# A minibinder for a Rieske domain-containing protein from Muribaculaceae

Target sequence: MKAKFIGTAIALAICGMLNSCETVDDDRIPYNGVYIDLGNLSYWQIYGVHYLGDYNRFIKEDRIPSNFHYNVTAETGFGGVLLVTGIDNTPLAYDLSCPVEIKRNIRVQFNPDTRIATCPVCHSEYDVCEFGGSPISGDAKRHRWGLRPYVVVPAIDGGYKIRQR

Starting binder sequence: SPAKHPLVRYTARALNEIGISPDEQSEAIYYLAKGNYDKALDAYEEIIKKDKDIRKRAIKALRKVLKKDGVKNPEVLRAADEFIKKLQ

Structure prediction before any mutation:
């Protein structure tokens, strides 16, 4: 009698867990090219990311980071690029623009202690280190809107290049 | 120390600002890459103290970089102040 009820409850729990992973839309931020060359090891050491909680931002229009030379081919996407270290110690990159607000100048803010990126306007939170910029709270979570991801590719000279997919 | 890794990198950026390229920072960058931030800072101190003009410009540039990049971590700011005092 109760064995059928228990089997049903277990199956429902399993389905609930599987459904939570499938439907993040990470394509709401408009495409703008991305090319940031940190392929020289000295530049990667200075401007790259090296440990969990480490981060940098690249915003060509604001000359961020200071002293970073943006040549004519360099592009920093729609709102800029957030570079972080993932939990597997690989570098990860995302557009800085909040996918709820969709404005070039409304940028998520990374907290190195919590490892969460937060929109300062809608207060949505994004997991940038483990779950690919997936929303974890706020309007972004309700709609399943994630950050736009970019690719961080190893270079021959020991650094990395950041590009759109 | 978690404050020293960022301080080394901000010091490197300050030297780039005043025209001392990464190639001219090779010993410091070697120690940075090895995670020996104390020796990296010692190597930067050597570069900065070679010339009174370089020292003055480097300290000004380091303060500028910290402000421009919006550094707010009090441990990093304290480490930077301690390093600047050591350079003076």
């Amino acid at each position: 009698m109760k064995a059928k009820f228990i089997g049903t409850a277990i199956a429902l729990a399993i389905c609930g867990m599987l459904n939570s992973c499938e439907t993040v839309d990470d394509d709401r931020i408009p495409y703008n090219g991305v090319y940031i060359d940190l392929g020289n090891l000295s530049y990667w050491q200075i401007y790259g990311v090296h440990y969990l909680g480490d981060y940098n931002r690249f915003i060509k229009e604001d000359r961020i980071p200071s002293n970073f030379h943006y040549n004519v081919t360099a592009e920093t996407g729609f709102g800029g690029v957030l570079l972080v270290t993932g939990i597997d110690n690989t570098p990860l990159a995302y557009d800085l623009s909040c996918p709820v607000e969709i404005k070039r100048n409304i940028r998520v803010q990374f907290n190195p202690d919590t490892r969460i990126a937060t929109c300062p306007v809608c207060h949505s939170e994004y997991d940038v280190c483990e779950f690919g910029g997936s929303p974890i709270s706020g309007d972004a979570k309700r709609h399943r809107w994630g950050l736009r991801p970019y690719v961080v590719v190893p270079a021959i000279d020991g650094g990395y290049k950041i590009r759109q997919r | 120390s978690p404050a020293k890794h960022p301080l080394v990198r901000y010091t490197a950026r300050a030297l780039n600002e005043i025209g001392i390229s990464p190639d001219e920072q090779s010993e410091a960058i070697y120690y940075l890459a090895k995670g020996n931030y104390d020796k990296a800072l010692d190597a930067y101190e050597e570069i900065i103290k070679k010339d009174k003009d370089i020292r003055k410009r480097a300290i000004k540039a380091l303060r500028k970089v910290l402000k421009k990049d919006g550094v707010k971590n009090p441990e990093v700011l304290r480490a930077a102040d301690e390093f600047i005092k050591k350079l003076q």

All structures and effects on binding described here are computational predictions, not measurements.

## The target's helix around I46

Step 1. If P22F is applied to the binder, predicted binding rises sharply. The loop proline touches the target's Y43 and I46, while phenylalanine also reaches S42 and Y47, probably covering more nonpolar surface. This apparently outweighs losing binder R9's hydrogen bond to the target's I46 backbone and binder I29's contact with S42. F22 is carried forward.

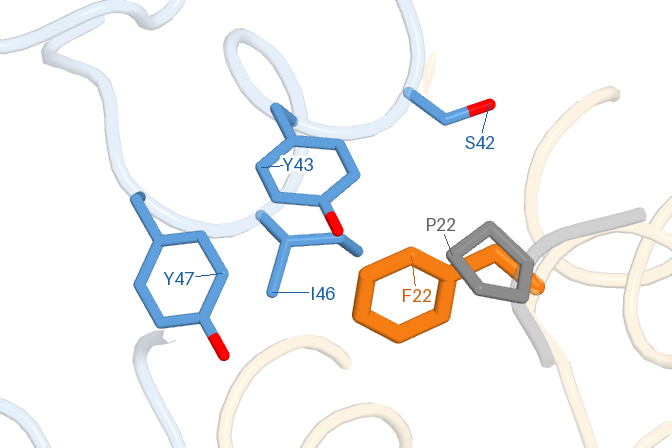
P22F beside target S42, Y43, I46 and Y47, with the old side chain gray, the new one orange and target residues blue. Here and below, any dashes link polar atoms that lie close in one sampled model; some don't hold up in repeat predictions, and the text doesn't count them.

Step 2. In the calculations, L32F greatly weakens binding relative to the best design so far. Both side chains rest against the target's Q45 from the binder's second helix. Binder R9 regains its bond to I46, but H5 loses the target's H50, so the ring may shift how the binder sits.

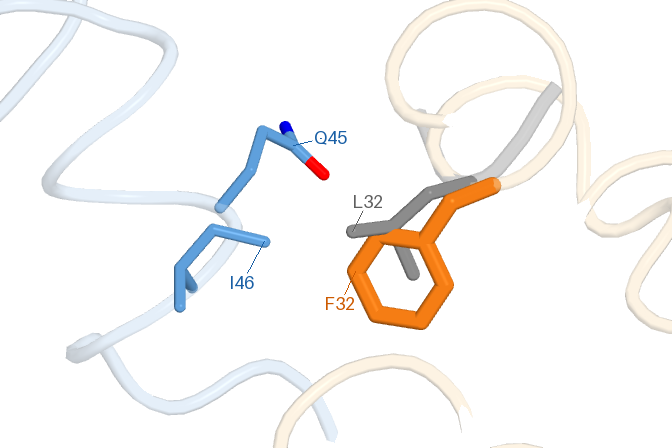
L32F beside target Q45 and I46.

Step 3. With R13E in place, the binder is expected to bind much worse. The arginine, in the first helix, hydrogen-bonds to the target's I46 backbone and lies against I46 and Y47. Glutamate cannot donate that bond, a possible reason why the model finds no reliable placement.

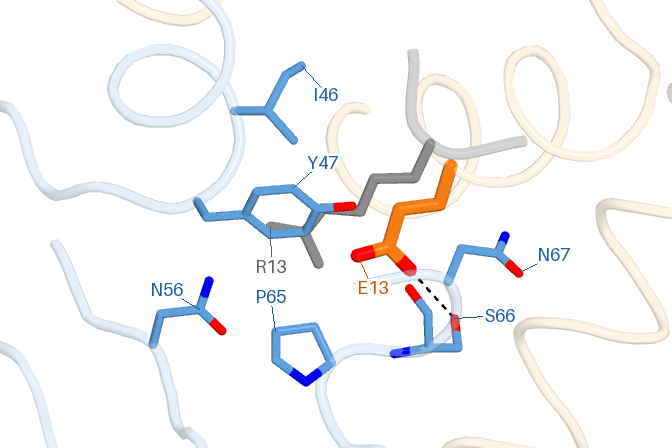
R13E with target I46, Y47, N56 and P65 to N67.

Step 4. Against this target, L32V makes for a much poorer predicted binder, with no dependable docking. Valine is shorter and less suited to a helix, and may not replace leucine's contact with the target's Q45.

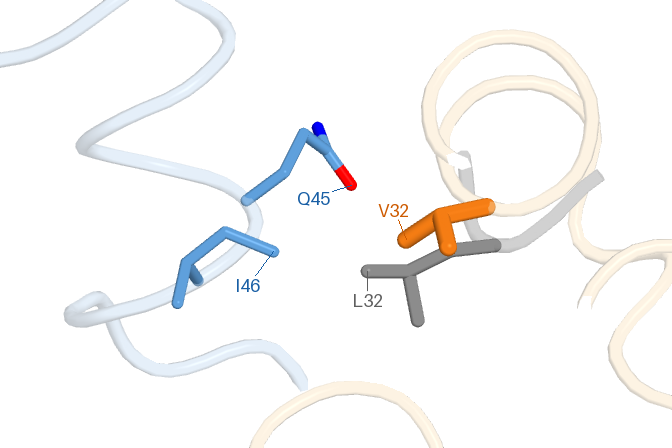
L32V beside target Q45 and I46.

## The S66 loop and the neighbouring helix

Step 5. Apply D69E, and predicted binding goes up. From the binder's fourth helix, either acid hydrogen-bonds to the backbone and side chain of the target's S66. Binder E17 gains a hydrogen bond to target N67, while V65 loses its packing with S66. Glutamate's extra reach may ease the fit along this loop, and E69 is kept.

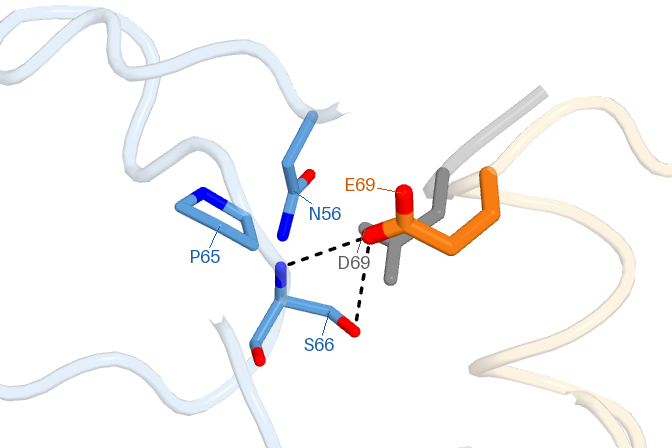
D69E with target N56, P65 and S66.

Step 6. F22L is computed to weaken binding greatly. Of the target surface that phenylalanine covers, leucine holds only Y43, and a new hydrogen bond from binder N16 to target Y47 does not compensate. The patch seems to need a broad ring as well as hydrophobicity.

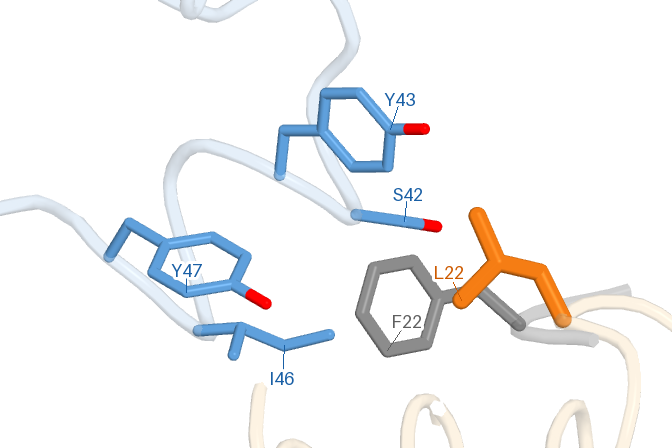
F22L beside target S42, Y43, I46 and Y47.

Step 7. With V65N, the modelled binder holds the target less well. Valine, in the fourth helix, only grazes the target's S66 and N67, whereas asparagine leans against S66 and hydrogen-bonds to it. However, binder E17 loses its bond to N67, and asparagine's weak helix preference may add to the cost.

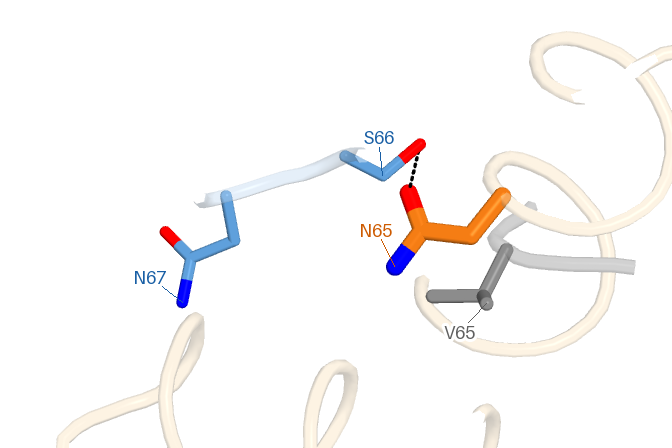
V65N beside target S66 and N67.

Step 8. L32Q makes for a far weaker predicted binder, without a trustworthy pose. Glutamine puts a polar amide where leucine meets the target's Q45. Since phenylalanine and valine also lose, both shape and nonpolar character probably matter here.

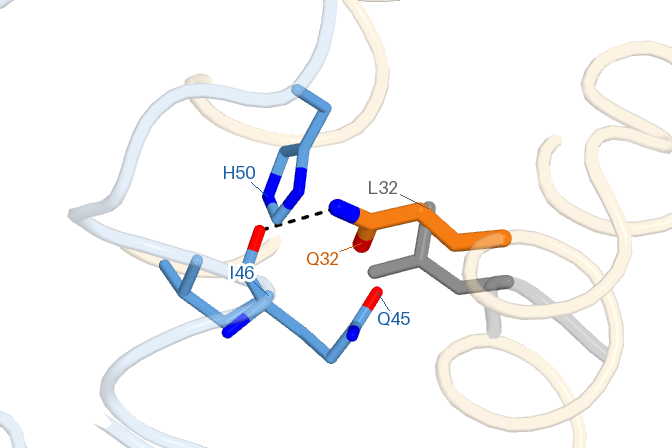
L32Q with target Q45, I46 and H50.

## D54 and the I46 patch

Step 9. If R9A is introduced, predicted binding falls steeply and the binder's placement becomes uncertain. From the first helix, the arginine lies against the target's I46, hydrogen-bonds to the G48 backbone and forms a salt bridge with D54. Alanine has neither the reach nor the charge to do this.

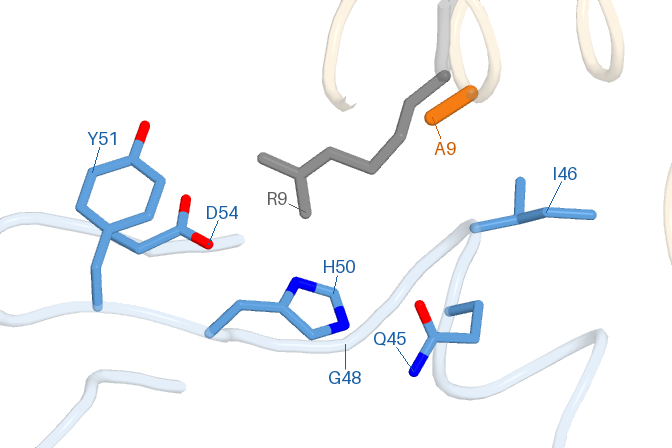
R9A with target Q45, I46, G48, H50, Y51 and D54.

Step 10. Together, R9K/R13D are calculated to weaken binding. Lysine preserves R9's contacts, salt bridge included. D13 gives up the bond to the target's I46 backbone but hydrogen-bonds to Y47 and N67, so an acid here does not always prevent docking. Binder N16 also bonds to Y47, while E17 loses its bond to N67 and F22 loses Y47. The rearrangement suggests D13 is the costlier mutation, but neither is tested alone.

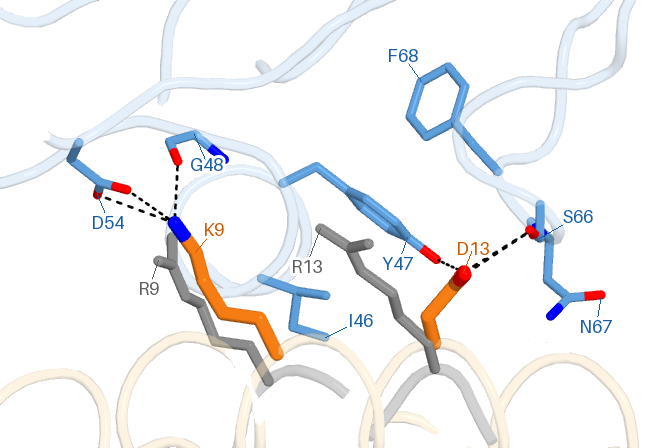
R9K/R13D with target I46, Y47, G48, D54 and S66 to F68.

Step 11. Carrying P6N/F22A, the binder is expected to bind far worse, and no convincing complex emerges. P6, in the first helix, has no consistent target contact, whereas F22 covers the target's S42, Y43, I46 and Y47. Given F22L, losing the ring is the likelier cause, though the mutations are not separated.

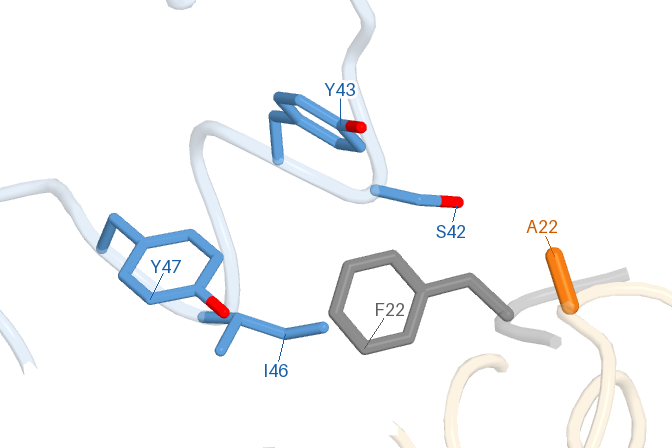
F22A beside target S42, Y43, I46 and Y47.

## Around Q45, S66 and N67

Step 12. A33H/E69T makes for a worse predicted binder, and one that docks differently. A33, in the second helix, sits against the target's Q45, but H33 instead meets Y160 and the N89 backbone. T69 has no lasting contact to replace the bonds to target S66. Added bulk at 33, lost reach at 69, or both could explain the move.

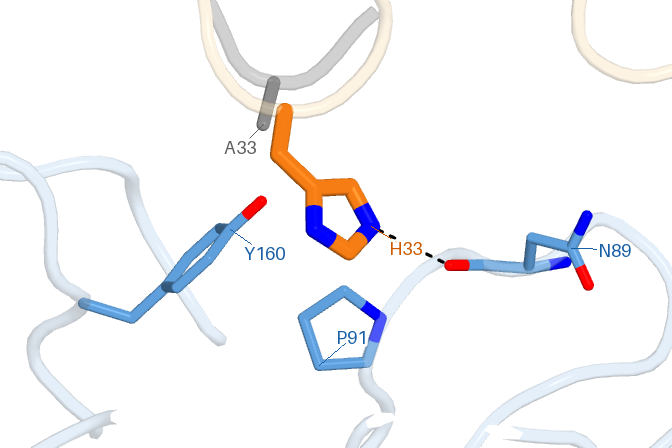
A33H with target N89, P91 and Y160, the old binder laid onto the new pose.

Step 13. With E17L applied, predicted binding drops sharply. Leucine still touches the target's N67 from the first helix but cannot hydrogen-bond to it. Binder N16 picks up a bond to N67, yet this polar edge still appears to prefer glutamate at 17.

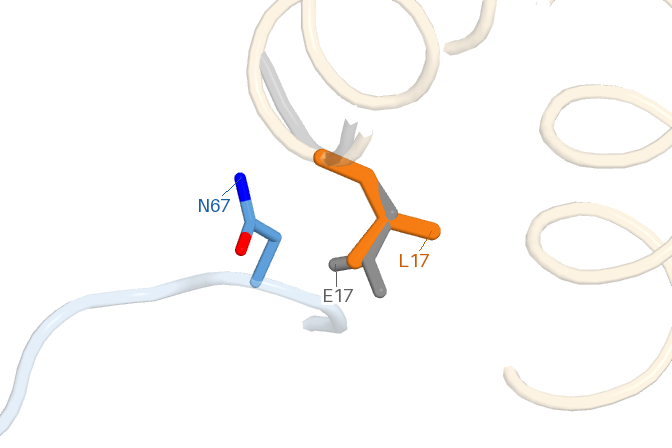
E17L beside target N67.

Step 14. A33P/E69S is computed to weaken binding severely, leaving no credible pose. Proline may distort the binder helix facing the target's Q45, and serine may be too short to bond with S66. Their contributions cannot be told apart.

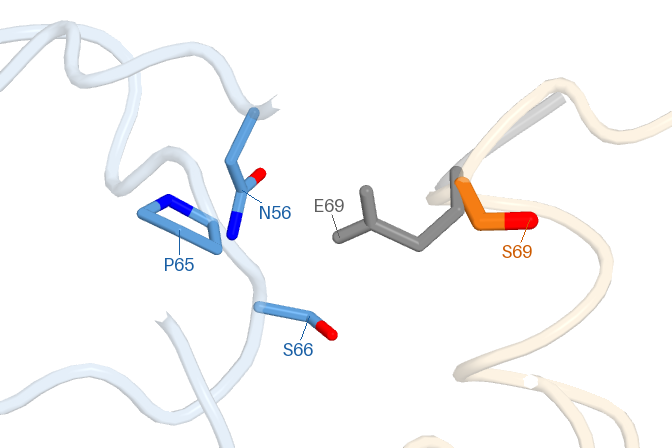
E69S with target N56, P65 and S66, the variant laid onto the earlier design's pose.

## Y51, Q45 and the rim

Step 15. With P6N/K34N, the binder is expected to bind better. N6 brushes the target's Y51, where proline has no regular contact, and position 34 in the second helix makes no steady contact as either residue. The contacts do not explain the gain, and neither mutation can take the credit alone. Both are carried forward.

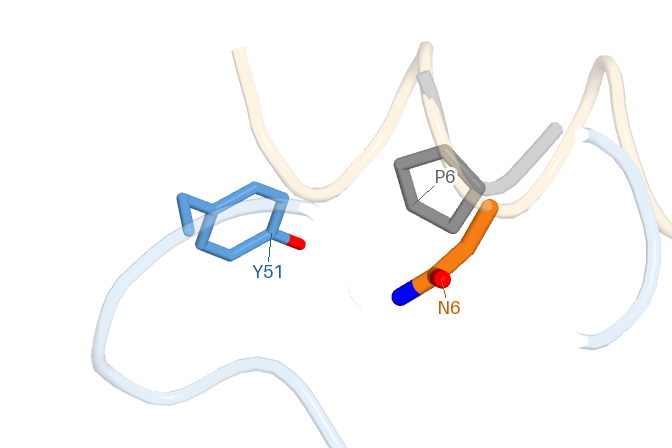
P6N beside target Y51.

Step 16. L32Y makes for a much worse predicted binder. Tyrosine keeps leucine's contact with the target's Q45 and adds I46, so touching more residues is not enough. As with phenylalanine, the ring probably fits this spot poorly.

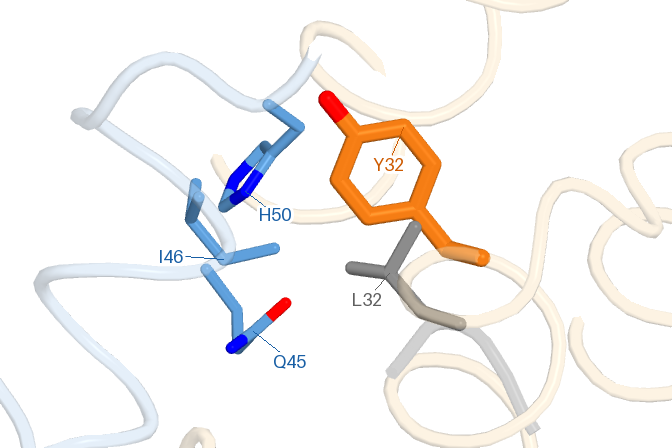
L32Y with target Q45, I46 and H50.

Step 17. If E24Q is applied, predicted binding stays about flat. Neither side chain engages the target from this position in the second helix, which fits the small effect of removing the charge. The best design so far retains E24.

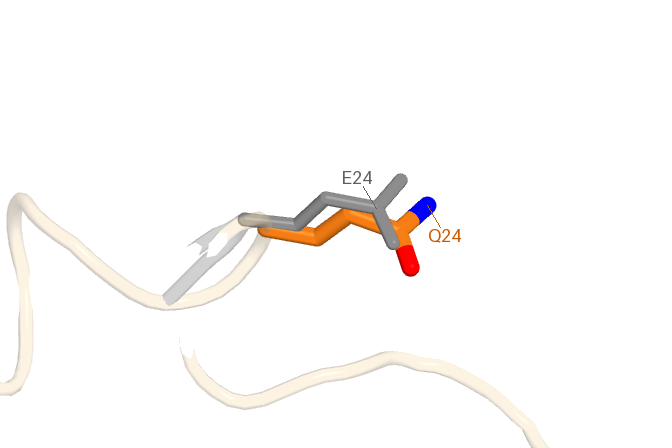
E24Q, with no target residue close enough to draw.

Step 18. N16L is calculated to strengthen binding. Asparagine just skims the target's N67, while leucine lightly meets Y47 as well. Binder R13 gains packing with target I46 and E69 with S66, although E17 and K68 lose theirs with N67 and S66, respectively. A nonpolar, helix-favoring residue may help settle the first helix beside Y47. L16 is kept.

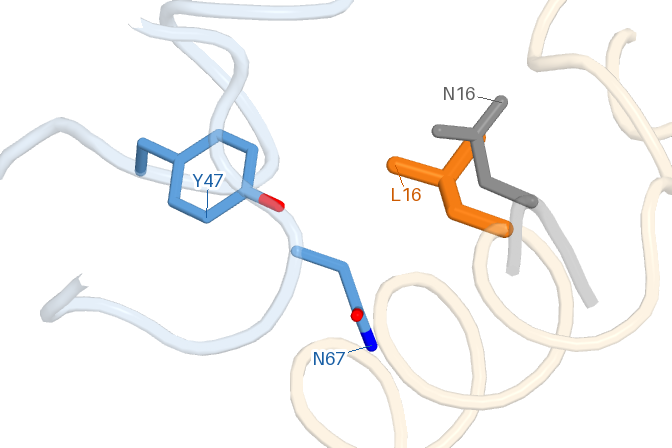
N16L beside target Y47 and N67.

## What the target wants

The best design overall combines P6N/N16L/P22F/K34N/D69E. It is predicted to bind far better than the starting binder, with a confidently modelled interface.

Final binder sequence: SPAKHNLVRYTARALLEIGISFDEQSEAIYYLANGNYDKALDAYEEIIKKDKDIRKRAIKALRKVLKKEGVKNPEVLRAADEFIKKLQ

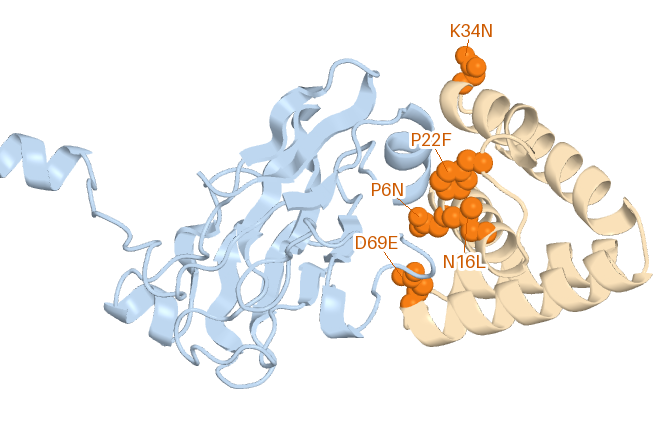
The final complex, with the target pale blue, the binder pale orange and side chains that differ from the start as orange spheres.

The predictions favor nonpolar cover over the target's S42 to Y47 helix. Binder position 22 wants a broad ring, phenylalanine, supported by A12 and I29 against I46, with leucine at 16 on the edge. Facing the target's Q45, position 32 prefers leucine over every larger, smaller or polar replacement tried. Alanine looks safest at 33, though it is changed only alongside 69.

Around this patch, the predictions favor long polar side chains. Binder position 9 wants a positive charge that reaches target D54 and the G48 backbone, and arginine at 13 ties into the I46 backbone. Glutamates at 17 and 69 suit the target's N67 and S66, although E17's contact is not among those in the final model. Binder P2 and H5 cover the target's Y51, and K68 bonds to the D62 and R63 backbone, but these positions are untested.

The predictions argue against shrinking binder F22 or R9, replacing L32, and putting an acid at 13, leucine at 17 or asparagine at 65. A new hydrogen bond or extra contact can still come with weaker predicted binding, so each mutation is best judged by its effect on the whole interface.